The starting design is a helical minibinder of 70 residues, modelled against a site made mostly of loops on an SLH domain-containing protein from Cyanobacteriota. Every structure and outcome described here is a computed prediction, and none has been measured in an experiment.

Target sequence: MISRIRQVASTLCVVMVLQSTSAIVHAQTPATSSTPDAIQQVVSTGLMNNYADGQFHPERFISRAELASILVNAFGLDKRAAATQENLAEVQDVPASHWAFNNIQTVLKTGIMRGYRGNMFFPNQRVNRAEAFAIFAQAYGVYQFPDDTVAEILTPYPDAASIPTWARKSLATALNEGFVNIDAQGNIKPLQPITRGDMAYALSRYLTKQQQPGV

Starting binder: DDDYSEEEDDKFFRESMKKLEAIGEDNAEEFYNSLSEKERKRLLRLLQEMAEMFLSGFLQKLLEFMESQQ

From the binder's first helix, Glu6 and Asp10 form salt bridges with target Arg117. Binder Phe13 lies against target Arg117, Met120 and Phe122, binder Arg14 hydrogen-bonds to the backbone of target Gly118, and binder Met17 meets target Phe122. In the following loop, Glu25 and Asp26 pair with target Arg126.

The third helix brings Leu46 and Glu49 to target Arg117, and Met50 to target Tyr116. A binder loop carrying Phe54 and Ser56 also covers that tyrosine. In the fourth helix, Gly57 makes a backbone hydrogen bond to target Glu131, while Phe58 and Leu59 rest on target Phe122. This design is the first running best, and every swap below is made in the binder.

With Phe13→Tyr/Leu55→Lys in place, predicted binding is far weaker than for the running best. Phe13 sat among target Arg117, Met120 and Phe122, whereas the loop residue Leu55 only grazed target Tyr116, Glu131 and Trp166. The candidate cannot be placed reliably on the target, so its new contacts are unknown. Both swaps add polarity, and this comparison alone cannot separate their effects.

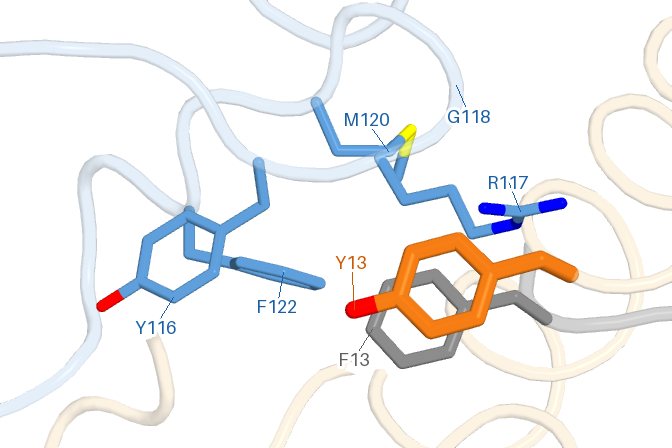
Binder Phe13→Tyr, with the old side chain in gray, the new one in orange, and target residues including Arg117, Met120 and Phe122 in blue. The close-ups each come from a single predicted structure, whose polar contacts are dashed; a bond that most other predictions lack is treated as absent in the text.

Phe13→Tyr on its own gives a large loss in predicted affinity. Again no dependable binding arrangement emerges, so this swap is enough to do the damage. Tyrosine adds only a hydroxyl to the ring, which suggests that the patch around target Met120 and Phe122 lacks either room or a hydrogen-bond partner for it.

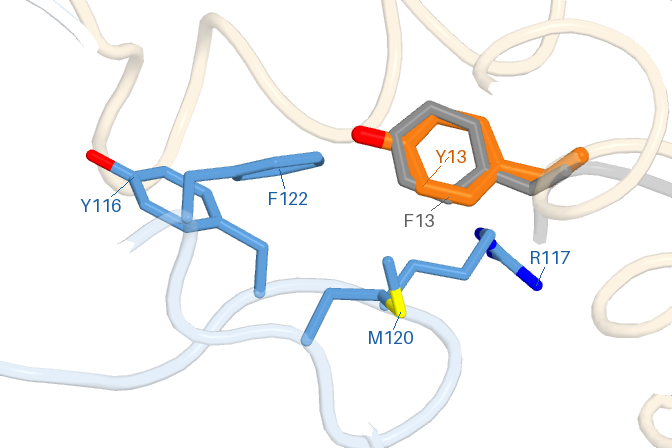
Binder Phe13→Tyr beside target Tyr116, Arg117, Met120 and Phe122.

The Gln60→Tyr candidate is predicted to perform on par with the running best. In the fourth helix, the glutamine hardly reached target Pro164, Trp166 and Leu191. The tyrosine settles against that proline and leucine, and binder Ser56 gains a hydrogen bond to target Glu131. Extra contacts need not make a better design, and the swap is not kept.

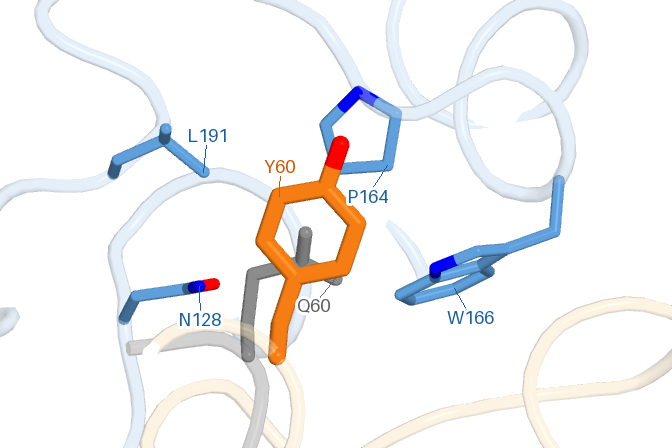
Binder Gln60→Tyr near target Pro164, Trp166 and Leu191.

If Leu59→Val is made, the binder is expected to bind worse. Leucine reached from the fourth helix onto target Phe122, but the shorter valine only brushes the ring. The lost hydrophobic packing probably outweighs a new hydrogen bond between binder Glu21 and target Gln125.

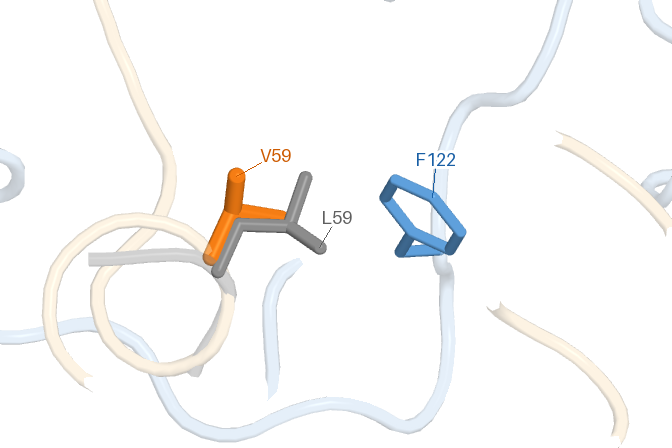
Binder Leu59→Val next to target Phe122.

With Leu59→Ile in place, modelled binding is about the same as for the running best. Isoleucine holds on to target Phe122 and also meets target Tyr116, and the bond from binder Glu21 to target Gln125 appears again. Since isoleucine branches like valine but is as large as leucine, size seems to matter more here than branching. Leucine stays.

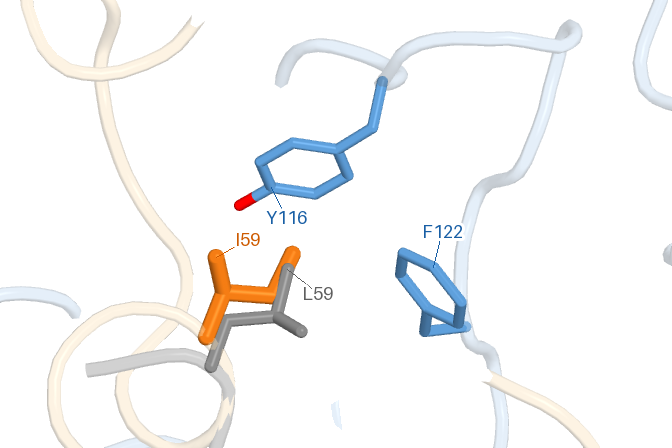
Binder Leu59→Ile with target Tyr116 and Phe122.

Phe13→Asp brings a large drop in computed affinity. The ring that lay on target Arg117, Met120 and Phe122 is gone, and the binder's position becomes uncertain. An acid might look attractive near an arginine, but this spot appears to need a broad nonpolar face, which aspartate cannot offer.

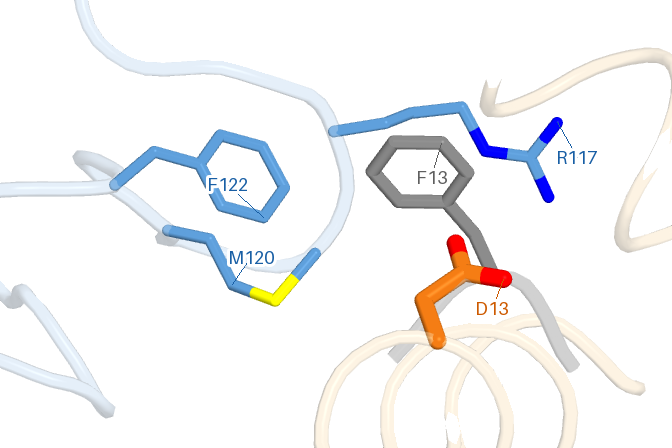
Binder Phe13→Asp among target Arg117, Met120 and Phe122.

Against the target, Glu49→Trp/Met53→Arg is predicted to perform worse than the running best. The first swap removes a salt bridge from the third helix to target Arg117. The second puts a positive charge in the loop, where methionine lightly touched target Arg114 and Trp166. Lost attraction and added repulsion are both plausible, but the modelled complex is unreliable and neither swap is isolated.

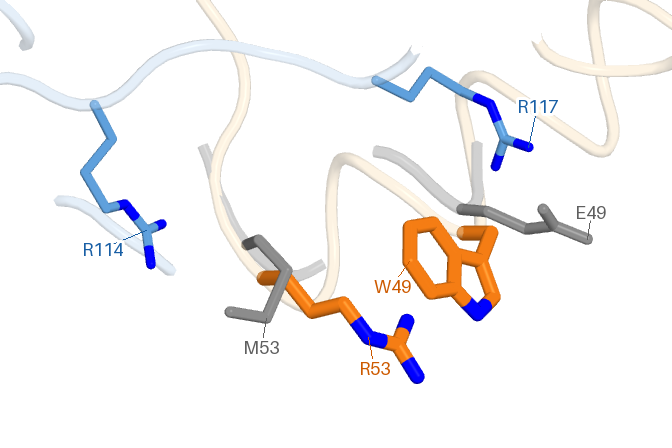
Binder Glu49→Trp/Met53→Arg with target Arg114 and Arg117.

If Ser56→Arg is made, expected binding worsens. The small loop serine lay against target Tyr116 and made a backbone hydrogen bond to it, while the arginine candidate has no clear placement. A long, charged side chain may be hard to accommodate so close to the target surface.

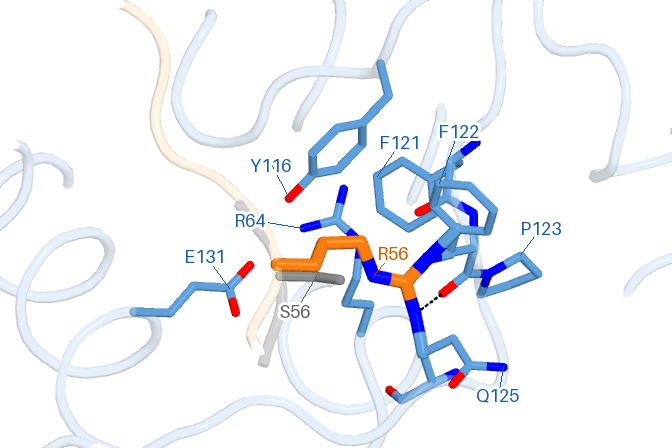
Binder Ser56→Arg amid target residues including Tyr116, Phe122, Gln125 and Glu131.

With Phe58→His in place, predicted binding roughly matches the running best. Histidine lies against target Phe122 and Gln125 just as phenylalanine did, so this fourth-helix position seems to accept a smaller, more polar ring. The swap is not carried forward.

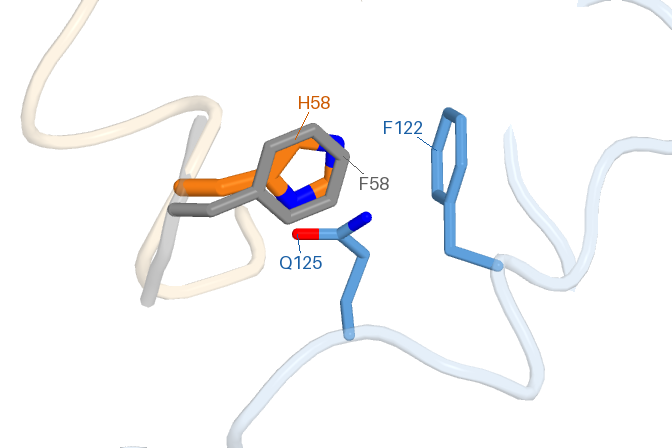
Binder Phe58→His beside target Phe122 and Gln125.

Leu59→Asp shows a loss in predicted affinity. Leucine's packing on target Phe122 gives way to a complex too uncertain to read. Aspartate is short and costly to strip of water, so the result fits the idea that this position needs a sizeable hydrophobic side chain.

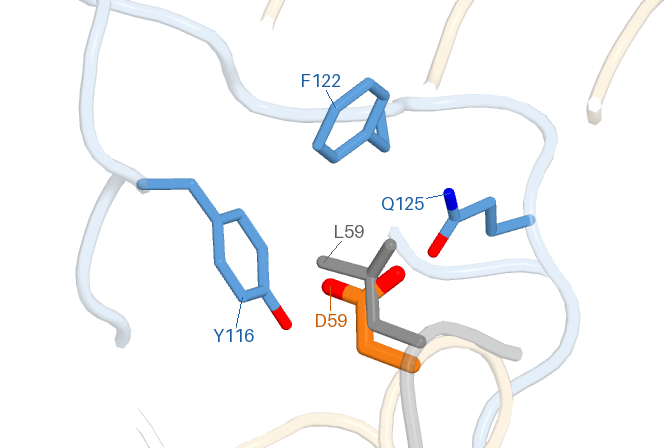
Binder Leu59→Asp near target Tyr116, Phe122 and Gln125.

The Phe58→Val candidate is computed to perform about as well as the running best. Valine keeps the contact with target Gln125 but gives up target Phe122. Elsewhere, binder Ser56 gains a hydrogen bond to that glutamine, and binder Glu49 loses its salt bridge to target Arg117. A ring appears dispensable at position 58, though the starting design remains the running best.

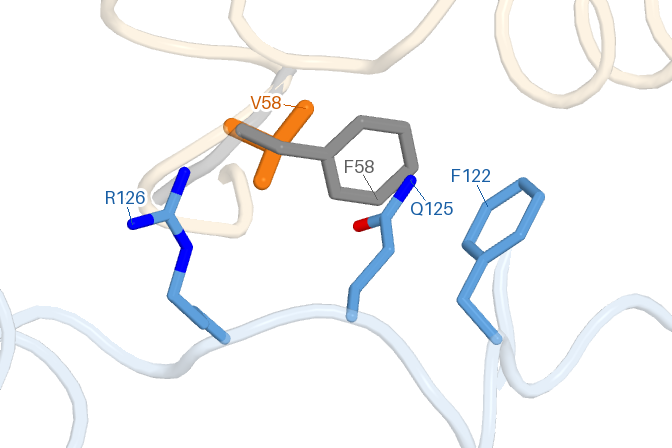
Binder Phe58→Val with target Phe122, Gln125 and Arg126.

If Ser56→Pro is made, the binder is predicted to bind better. Proline gives up serine's backbone hydrogen bond to target Tyr116, but still lies against that residue and now reaches target Phe122 too. Its compact, nonpolar ring probably suits these aromatic neighbours, and its restricted backbone may steady the loop. This candidate becomes the running best.

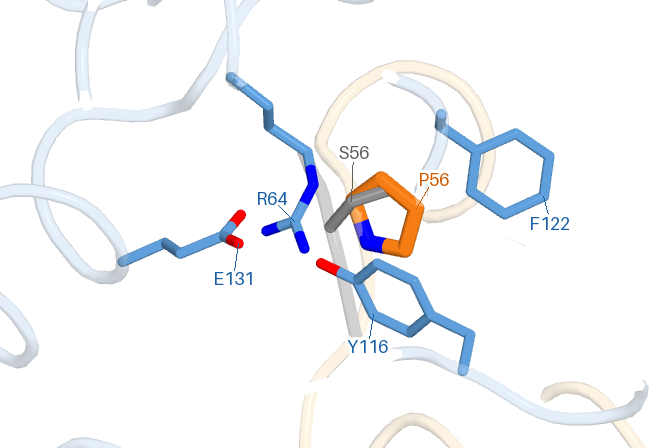
Binder Ser56→Pro near target Tyr116, Phe122 and Glu131.

With Phe54→Pro added, modelled binding is stronger than for the running best. In the Pro56 design, this loop phenylalanine lay against target Tyr116, Glu131 and Trp166. Proline retains only the tryptophan among these, but gains a backbone hydrogen bond to target Arg114. A well-positioned backbone may be worth more here than a large side chain. Both prolines are carried forward.

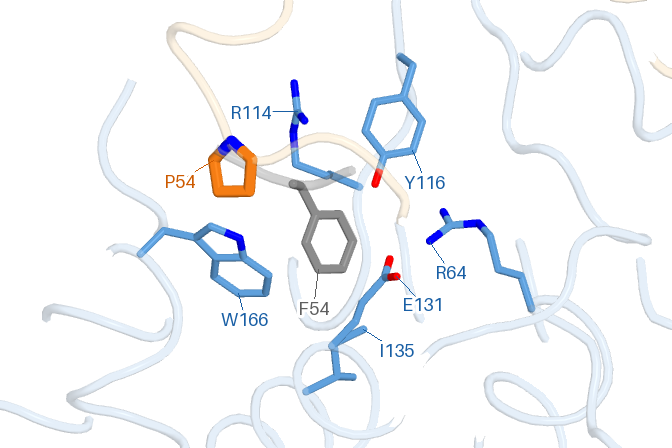
Binder Phe54→Pro with target residues including Arg114, Tyr116, Glu131 and Trp166.

Glu52→Asp causes a large loss in predicted affinity. Neither residue makes lasting contact with the target, yet binder Met50 loses its packing on target Arg117, and binder Pro54 loses its hydrogen bond to target Arg114. Aspartate has the same charge as glutamate but is a poorer helix former, so it may disturb the end of the third helix and the loop beyond it.

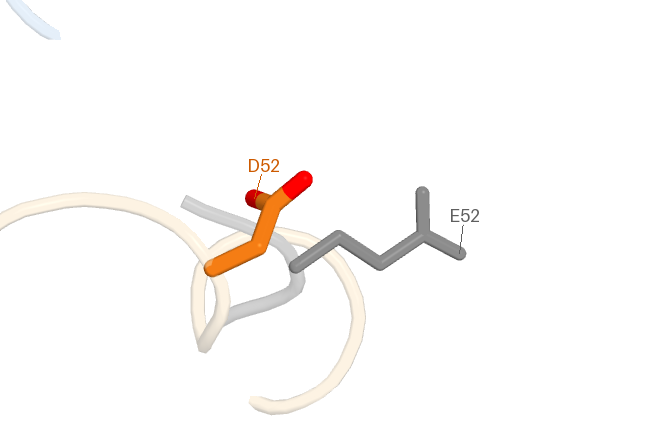
Binder Glu52→Asp, with no target residue near enough to be drawn.

The Tyr32→Phe/Met53→His candidate is predicted to outperform the running best. Position 32, in the second helix, has no persistent target contact before or after. In the loop, Met53 skimmed target Arg114, and histidine finds no regular partner. The contacts do not explain the gain, and neither swap can be credited alone. Both join the running best.

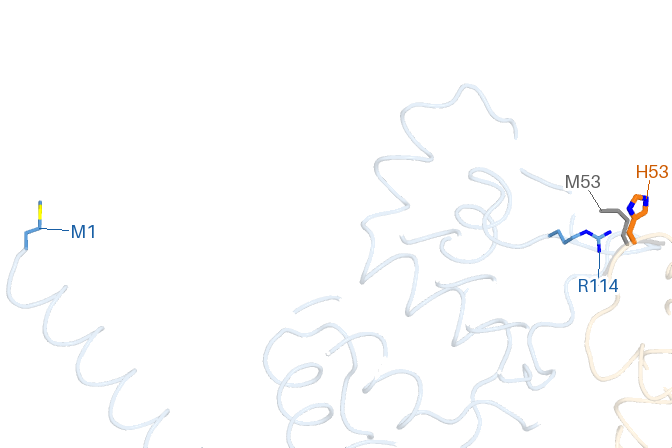
Binder Met53→His with target Met1 and Arg114.

If Met50→Asp is made, the binder is expected to bind far worse. Methionine stretched from the third helix across target Tyr116 and Arg117, whereas aspartate scarcely reaches the arginine. The binder shifts on the target, and although its Pro56 regains contact with target Phe122, that apparently cannot replace the packing of a long nonpolar side chain.

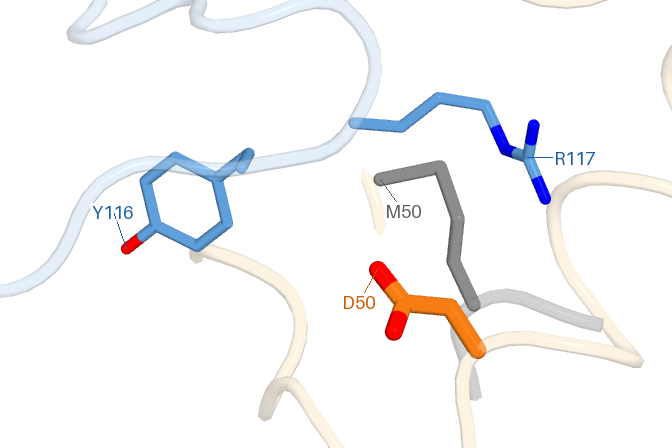
Binder Met50→Asp beside target Tyr116 and Arg117.

With Asp10→Thr/Met17→Phe in place, predicted binding is weaker than for the running best. In the first helix, threonine loses aspartate's salt bridge to target Arg117 and only grazes target Gly118. Phenylalanine keeps methionine's contact with target Phe122 and adds target Met120 and Gln125. Binder Glu21 and Pro56 also gain contacts, but binder Phe13 comes off target Met120 and binder Leu46 off target Arg117. The missing charge or crowding by the new ring could be responsible, and the pair is dropped.

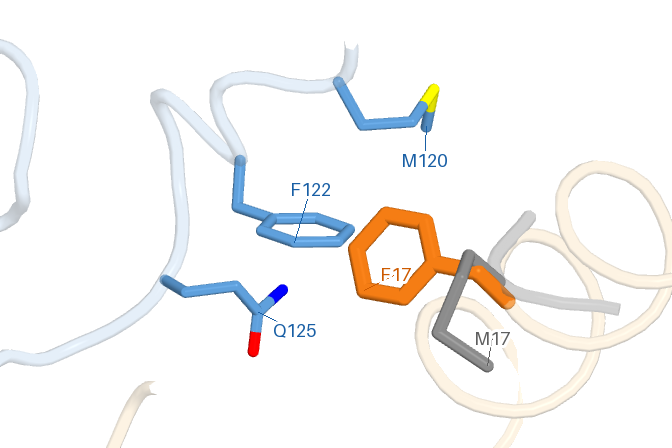
Binder Met17→Phe against target Met120, Phe122 and Gln125.

The best design overall carries Tyr32→Phe/Met53→His/Phe54→Pro/Ser56→Pro. It is predicted to bind far better than the starting design, and its interface is modelled with confidence.

Final binder: DDDYSEEEDDKFFRESMKKLEAIGEDNAEEFFNSLSEKERKRLLRLLQEMAEHPLPGFLQKLLEFMESQQ

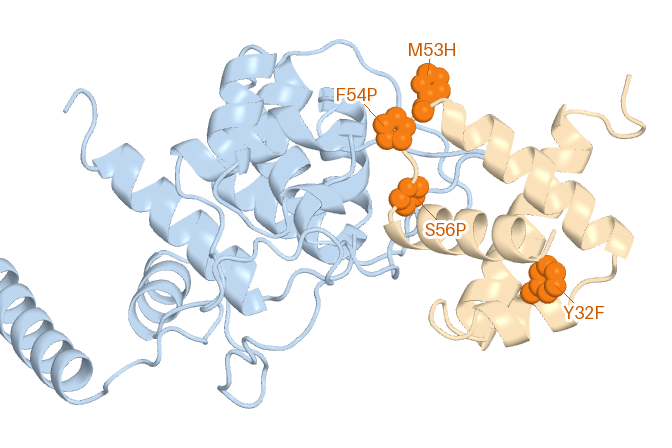
The whole final complex, with the target in pale blue, the binder in pale orange and the side chains that differ from the start as orange spheres.

The predictions favor a binder that covers target Tyr116, Arg117, Met120 and Phe122 with well-fitted nonpolar side chains: phenylalanine at binder position 13, methionine at 50, and leucine or isoleucine at 59. Around these, the best design keeps Glu6, Asp10 and Glu49 paired with target Arg117, along with hydrogen bonds from Arg14 to target Gly118 and from Gly57 to target Glu131. Prolines are favored at binder loop positions 54 and 56, and Phe32 and His53 are supported only as a pair. Positions 58 and 60 tolerate the swaps tried.

The predictions argue against aspartate in place of the binder's hydrophobic residues at 13, 50 or 59, even where a target arginine is close by. They also disfavor an added hydroxyl at 13, a shorter side chain at 59 and arginine at 56. Finally, they favor glutamate over aspartate at 52, a position that makes no lasting target contact but appears to keep its neighbours in place.